The target is a bacterial response regulatory domain-containing protein, a family known for relaying signals in two-component systems. The site lies across one of its helices, a neighbouring loop and the start of another helix, where hydrophobic side chains sit among acidic ones. The binder is a helical minibinder of 90 residues.

Target sequence: MLLSQKESLTILIIDDEHLILDIVSEMLNFLNHRAIVTSSAHDGIELFKQKRNEIDAIIVDLIMPDMNGKECYEELRKIDPHIPIVLSTGISDAGSKEGLKNLDVLGFLEKPYTLPQLESILNKIKTADS

Starting binder: SEAKEKAKRKLRKKLLRDIFEMEMILDEEEEEDNEEDEETMEELKKIVWEFGKGSPKEAYEKLKKLIENTNNPKLKEIMEKYEEKIKALM

Here is the predicted structure of the unmutated complex.
């Protein structure tokens, strides 16, 4: 079942919660992918500028102290208009969906998410042209 | 100690990977009625993380209770195995 997948993806994770960074890193490693973790929006944006060509997709948390995820998304899109972006949400969809409906994202991951849920959204990268 | 902290991190990683493997197996089997198992696995991930970051004694007691309330024999056997390893690091 590995013939239809990229050999290994490098995923940038932007989330201020160390629990999330630890678990998602282990999930990605289990899936034979690489994780680059950052604990703030500013660090994530700066790292993306430096390593853009090494990064295949970004998972961005919606709620962070230094910058909300929508603002972070907009900064990332200034750098790369096509990179796959997944938004991670820890709160139900009341209020948060109105600000997000026009964003060009690969999808949403509602926390707590499982390994198959992460794998499923990452598999969409294989079928994307960009 | 540094040796104990390293052992806890190693155990945490091993248990998480076992949970991920089970999540993949359950998803592949396409069973719709594994809500209990999903809840058990989410609680187990939280216990494992807390063991590495918080109170090992509290995490151990939570694990004992979770084992008692788990009906899936495969999950129960896995958790009992790690219960012994967690106890040894307390």
């Amino acid at each position: 079942m590995l013939l239809s997948q990229k050999e290994s993806l490098t995923i940038l994770i932007i989330d201020d919660e160390h629990l999330i960074l630890d678990i998602v890193s282990e999930m990605l490693n289990f899936l034979n992918h690489r994780a680059i973790v950052t604990s703030s929006a500013h660090d994530g944006i700066e790292l993306f500028k430096q390593k853009r060509n090494e990064i295949d997709a970004i998972i961005v948390d919606l709620i962070m102290p230094d910058m909300n995820g929508k603002e972070c998304y907009e900064e990332l899109r200034k750098i790369d208009p096509h990179i796959p972006i997944v938004l991670s949400t820890g709160i139900s969809d009341a209020g948060s969906k109105e600000g997000l409906k026009n964003l060009d994202v690969l999808g949403f991951l509602e926390k707590p998410y499982t390994l198959p849920q992460l794998e499923s959204i990452l598999n969409k990268i294989k079928t994307a042209d960009s | 100690s540094e040796a104990k902290e390293k052992a806890k991190r190693k155990l945490r990683k091993k248990l998480l990977r076992d949970i991920f493997e089970m999540e993949m197996i359950l998803d592949e089997e396409e069973e719709e009625d594994n809500e209990e198992d999903e809840e058990t696995m989410e609680e187990l991930k939280k216990i494992v993380w807390e063991f590495g970051k918080g109170s090992p004694k509290e995490a151990y007691e939570k694990l004992k209770k979770l084992i008692e309330n788990t009906n899936n024999p495969k999950l129960k056997e896995i958790m009992e195995k790690y219960e012994e390893k967690i106890k040894a690091l307390m």

All structures and outcomes here are predictions from a structural model, plausible but never checked by experiment. Each round mutates the best design so far, called the template, and is compared with it.

## Round 1: F20N, E21Y, E42L

Binder F20, on helix 1, lies against target E26, M27, F30 and L115. Binder E21 also touches target F30, while binder E42, on helix 2, meets target P112. With all three replaced, the design is predicted to bind far more weakly, and the starting sequence remains the template.

The model cannot place this variant reliably, so there are no new contacts to read. Swapping a buried aromatic ring for a small polar amide is the obvious suspect, but the other mutations could contribute.

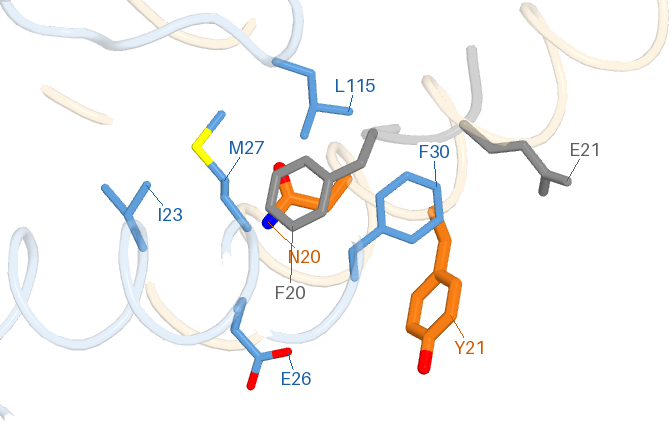
F20N and E21Y near target I23, E26, M27, F30 and L115, with old side chains in gray, new ones in orange and target residues in blue. Dashes in these pictures mark polar contacts in a single prediction; only those that persist from model to model count as bonds in the text.

## Round 2: W49H

Binder W49, on helix 2, rests against target L19. Replacing it with histidine gives a large predicted loss, and the mutation is dropped.

No dependable binding arrangement emerges. Histidine offers a leucine much less hydrophobic surface than tryptophan does, which may matter in this particular template.

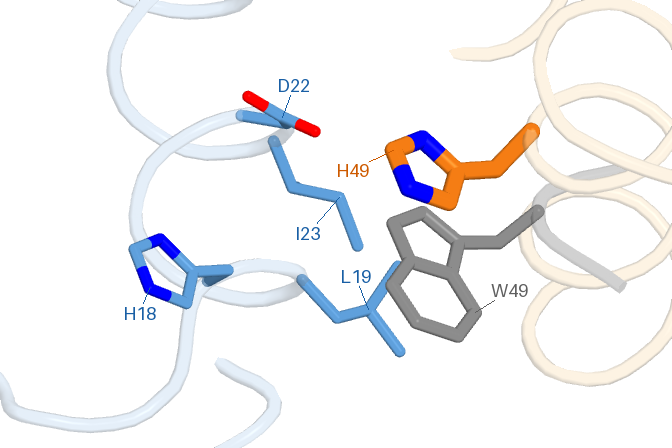
W49H beside target H18, L19, D22 and I23.

## Round 3: R12K

Binder R12, on helix 1, only grazes target D22. The lysine version is predicted to bind more tightly and becomes the template.

K12 forms a salt bridge with D22. Both side chains are positive, so the likely explanation is geometry: the lysine's compact amine seems to reach the carboxylate more comfortably than the broad tip of arginine.

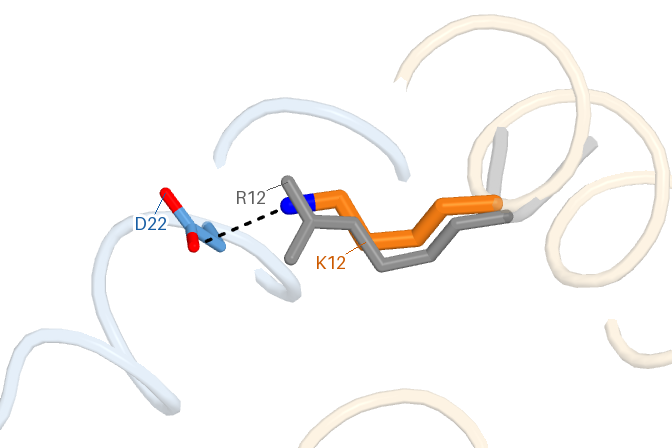
R12K next to target D22.

## Round 4: W49H

The tryptophan that leans on target L19 is again changed to histidine, now with K12 present. This is predicted to diminish binding sharply, so W49 stays.

Once more the binder's placement is uncertain. The lysine at position 12 is apparently not enough to make up for the smaller ring.

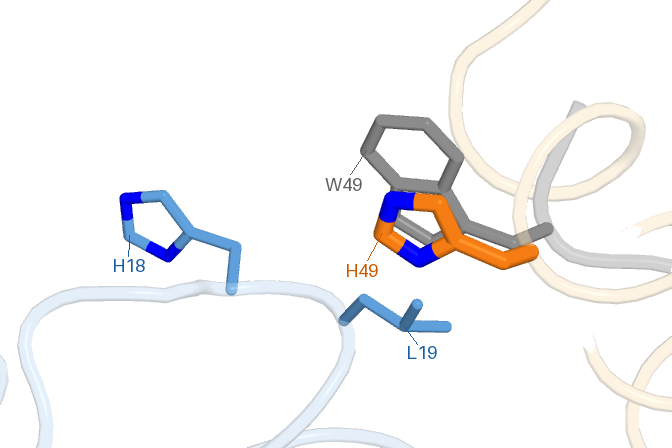
W49H near target H18 and L19, with the variant laid onto the earlier design's pose.

## Round 5: E21K, M24R, E43K

Binder E21 touches target F30, binder M24 lies against target L115 and P116, and binder E43 has no lasting contact. Together the mutations are predicted to boost binding, and all three enter the template.

K21 still touches F30, and K43 stays off the target. R24 gives up P116 but keeps L115 and adds a salt bridge with target E119. Arginine suits such a boundary, with a hydrocarbon stem for the leucine and a charged tip for the glutamate. All three mutations also make the binder less negative opposite an acidic site, so the gain cannot be assigned to R24 alone.

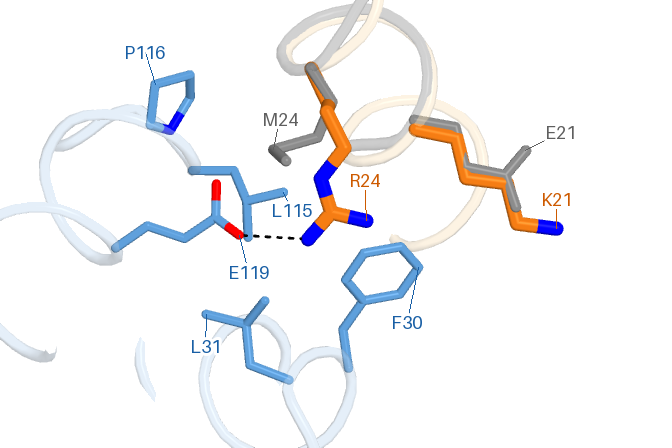
M24R and E21K with target F30, L31, L115, P116 and E119.

## Round 6: R17Y

Binder R17 lies along the ring of target F30. Tyrosine here is predicted to be harmless but no improvement, and the template keeps its arginine.

Y17 touches F30 too, while binder K13 loses its contact with target E26. An aromatic ring and a long arginine seem to cover this phenylalanine about equally well.

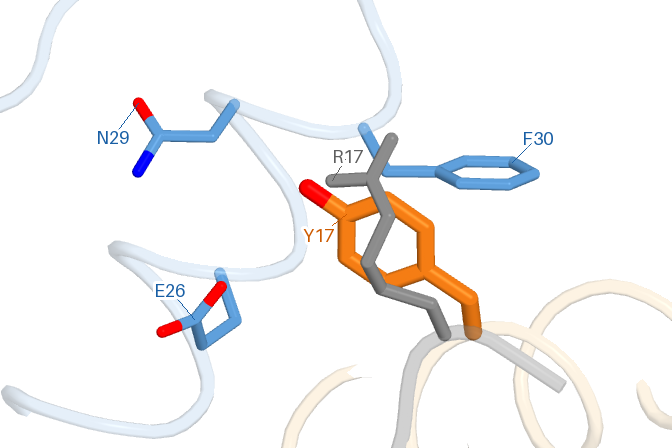
R17Y near target E26, N29 and F30.

## Round 7: F20Y, W49N

Binder F20 sits among target E26, M27, F30 and L115. In the current template, binder W49 covers target H18, L19 and D22 and hydrogen-bonds to D22. The double mutant is predicted to bind much worse and is discarded.

The model finds no convincing placement. Tyrosine may push a hydroxyl into a mostly hydrophobic hollow, and asparagine removes the ring over L19. Either could be responsible.

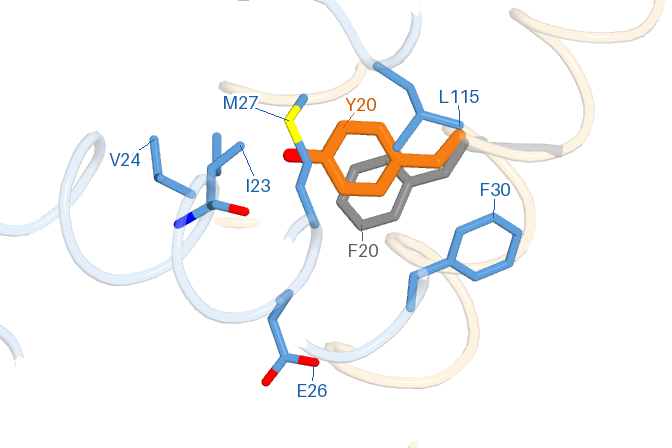
F20Y among target I23, V24, E26, M27, F30 and L115, with the variant laid onto the earlier design's pose.

## Round 8: R17P, K45I

Binder R17 covers target F30. Binder K45, on helix 2, runs past target I23 and hydrogen-bonds to the backbone of target Y113. Changing both is predicted to be very harmful, and neither mutation is kept.

P17 only brushes E26 and F30, I45 only brushes Y113, and the binder shifts. Its W49 leaves target H18 and picks up I20, I23 and K111, while binder R24 and E42 lose target L115 and P112, respectively. Proline probably distorts helix 1, and an isoleucine side chain cannot donate the lysine's hydrogen bond.

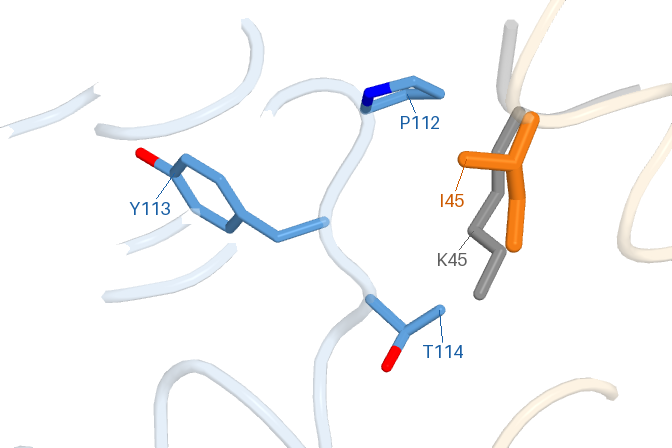
K45I near target P112, Y113 and T114, with the old binder laid onto the new pose.

## Round 9: E30P, W49H

Binder E30 is in a loop with no regular target contact, and binder W49 covers target H18, L19 and D22. The pair yields a predicted gain, and both mutations join the template.

H49 keeps the same partners, including the hydrogen bond to D22, while P30 stays away from the target. The contacts do not explain why histidine fares so differently from rounds 2 and 4. Proline may stiffen the loop and help position the helices, or the round 5 mutations may hold the binder well enough to allow a smaller ring. The effect of W49H evidently depends on the rest of the sequence.

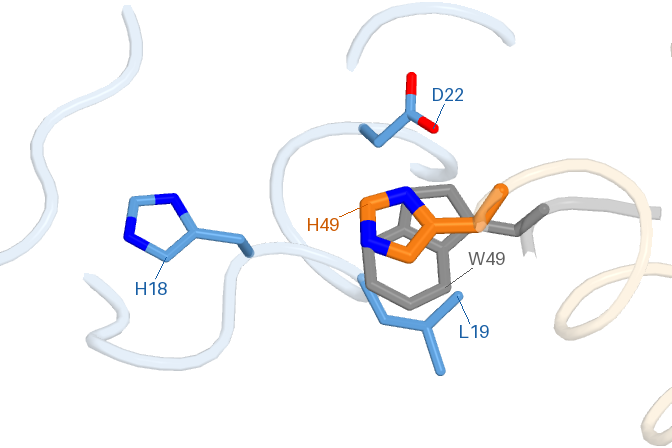
W49H against target H18, L19 and D22.

## Round 10: D27I, K46E, H49S

Binder D27 touches target P116, binder K46 skims target L19, and binder H49 spans target H18, L19 and D22. This variant is predicted to bind far more weakly, leaving the template unchanged.

I27 touches T114 and P116, and E46 settles against L19. S49 keeps the hydrogen bond to D22 and meets I23, but loses H18 and L19. Binder F20 also slips off target L115. The new contacts apparently fail to replace the ones made by the two rings, and the extra negative charge at position 46 may add to the cost.

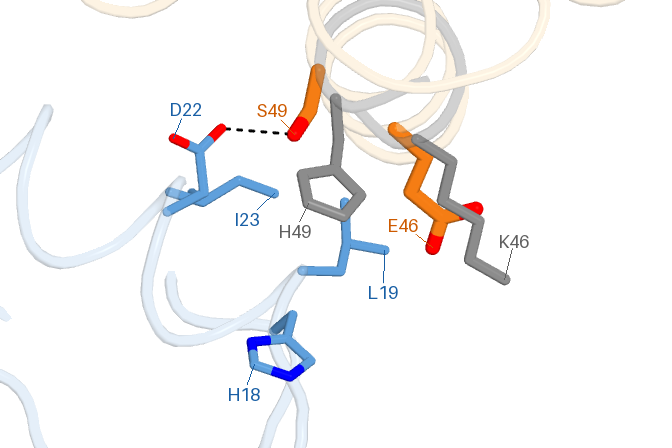
H49S and K46E near target H18, L19, D22 and I23.

## Round 11: T70S

Binder T70 sits in a loop away from the interface. Serine there is predicted to bind worse, so threonine is retained.

S70 does not reach the target either, although binder H49 loses touch with target H18. Any effect is presumably indirect, and the contacts give no clear cause.

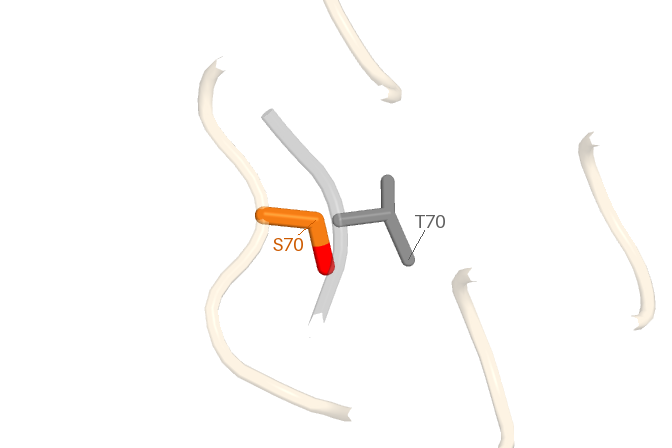
T70S, with no target residue close enough to be drawn.

## Round 12: E42F, I78F

Binder E42 meets target P112, while binder I78, on helix 4, makes no sustained contact. Predicted binding is about the same with the two phenylalanines, and they are not carried forward.

F42 reaches both L19 and P112, F78 stays off the target, and binder H49 loses target H18. The added hydrophobic contact may simply be offset by that loss.

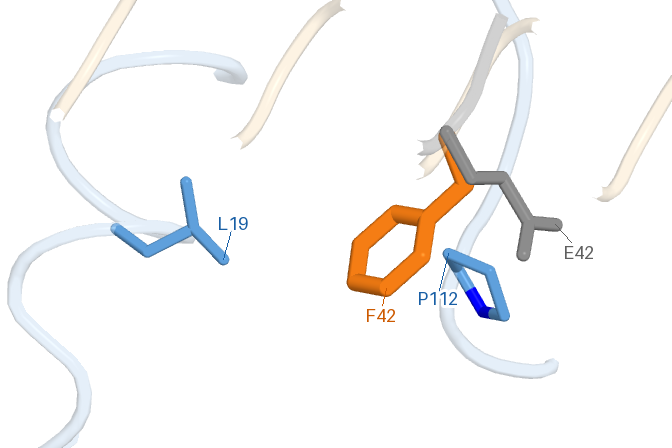
E42F beside target L19 and P112.

## Round 13: K13I, F20R, E23F

Binder K13 touches target E26, and binder F20 occupies the hollow by target M27, F30 and L115. Binder E23 lies against target T114 and hydrogen-bonds to the backbone of L115. The result is a large predicted loss, and the template stands.

The binder docks differently. I13 takes over the former partners of F20, and F23 moves to target L19. R20 ends up by target L19, I20 and I23, forming a salt bridge with target E17 but sitting near the like-charged K111. That isoleucine fills the vacated spot suggests the hollow prefers a hydrophobic occupant, though the missing E23 hydrogen bond could also drive the move.

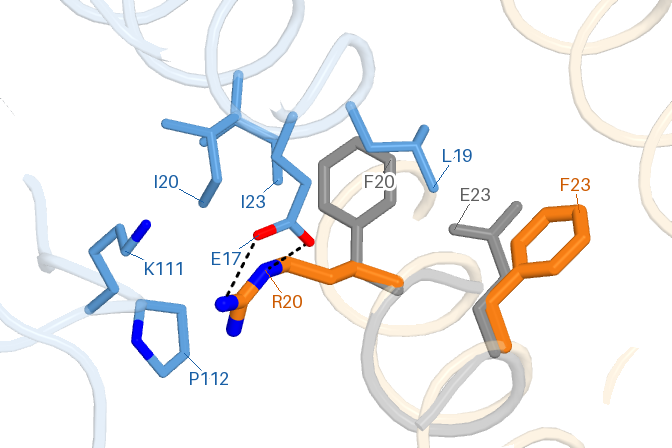
F20R and E23F near target E17, L19, I20, I23, K111 and P112, with the old binder laid onto the new pose.

## Round 14: K12Y, R17N, E23F

Binder K12 pairs with target D22, binder R17 covers target F30, and binder E23 holds the backbone of target L115. Replacing them is predicted to diminish binding greatly, so none of the mutations survives.

There is no trustworthy placement to inspect. The new side chains can make neither the salt bridge nor the backbone hydrogen bond, and asparagine is short for covering F30. Their separate costs are unknown.

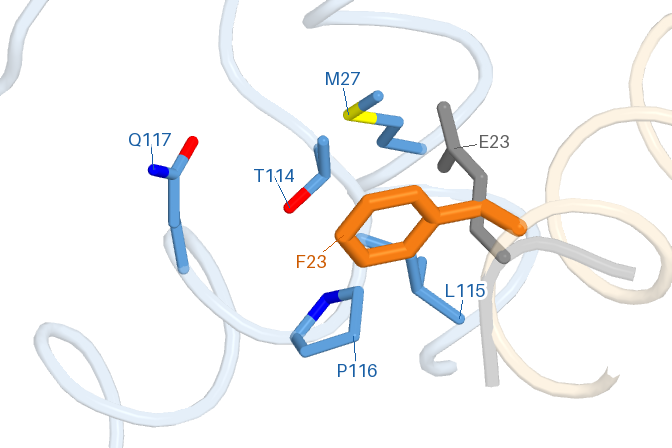
E23F near target M27, T114, L115, P116 and Q117, with the variant laid onto the earlier design's pose.

## Round 15: R9E, K46E

Binder R9 has no persistent contact, and binder K46 only skims target L19. The two charge reversals are predicted to be harmful and are rejected.

E46 still just skims L19, but E9 lies close to target E26. Repulsion is a reasonable reading, either from that pair or from the binder's more negative face overall.

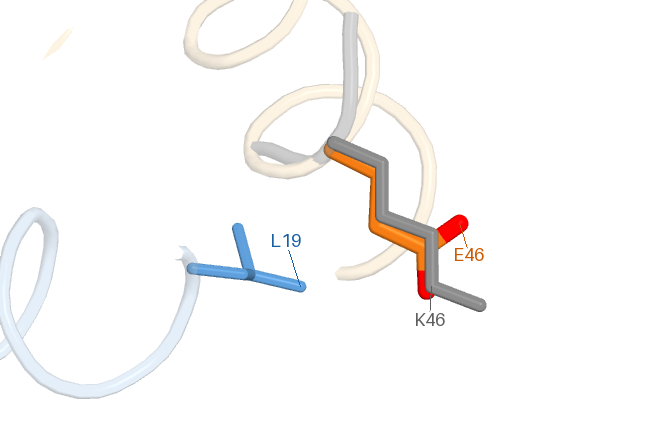
K46E near target L19.

## Round 16: K6R, L26V

Binder K6 and L26 are both on helix 1, and neither engages the target. These swaps leave predicted binding essentially unchanged, and the template is kept.

R6 and V26 also stay clear of the target. Each preserves the character of the old side chain, which probably explains the tolerance.

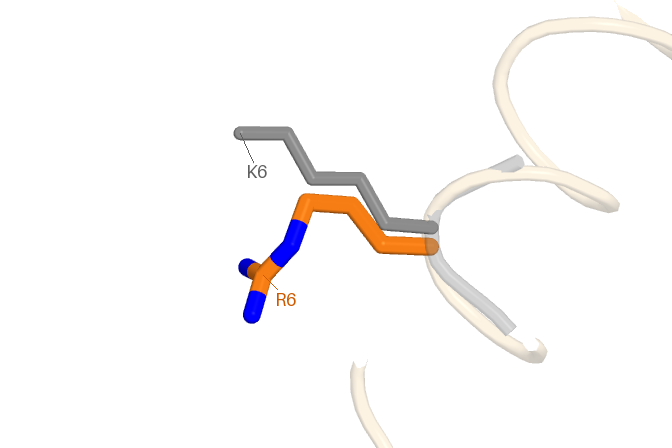
K6R, with no target residue close enough to be drawn.

## Round 17: M90L

Binder M90 is the C-terminal residue and has no stable target contact. Leucine makes no appreciable difference to predicted binding, so methionine remains.

L90 makes no contact either, as expected for a similar side chain away from the site.

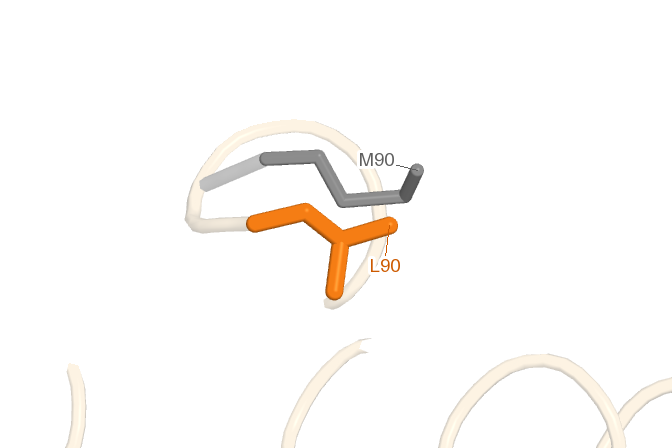
M90L, with no target residue close enough to be drawn.

## The final design and what this target wants

The best design is the round 9 template, carrying R12K, E21K, M24R, E30P, E43K and W49H. It is predicted to bind far better than the starting binder, with a confidently modelled interface.

Final binder: SEAKEKAKRKLKKKLLRDIFKMERILDEEPEEDNEEDEETMEKLKKIVHEFGKGSPKEAYEKLKKLIENTNNPKLKEIMEKYEEKIKALM

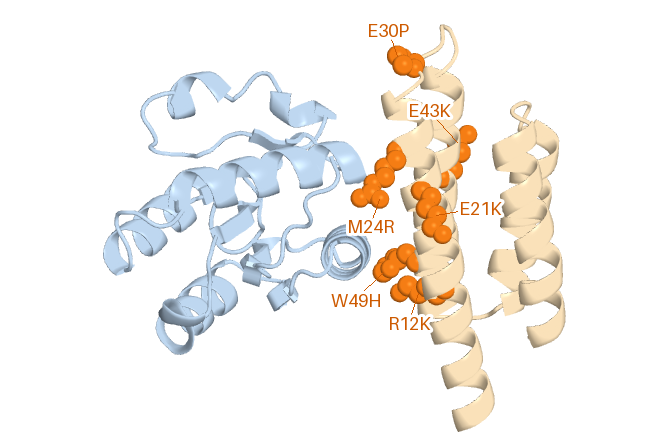
The final complex, with the target in pale blue, the binder in pale orange and side chains that differ from the start as orange spheres.

The predictions favor a hydrophobic centre with polar anchors around it. On binder helix 1, F20 fills the hollow formed by target E26, M27, F30 and L115. Every variant with a more polar residue there is predicted to bind far worse, though each carries other mutations. Binder K13 and L16 flank target E26, position 17 covers target F30 with either arginine or tyrosine, and D27 rests on target P116.

At the rim, the model favors positive side chains facing the target's acids: K12 for D22, the one gain traced to a single mutation, and R24 for E119. It also favors keeping binder E23 and K45, which hydrogen-bond to the backbone of target L115 and Y113, respectively. On helix 2, position 42 meets target P112 and appears to tolerate glutamate or phenylalanine. Position 49 seems to want a ring that covers target H18 and L19 while hydrogen-bonding to D22, either tryptophan or, only in the later sequence with P30, histidine.

The predictions argue against small polar residues at position 49, proline within helix 1, hydrophobic replacements for the backbone-bonding residues, and added negative charge near target E26. Most of these warnings come from combined mutations, so they are likely explanations rather than isolated effects.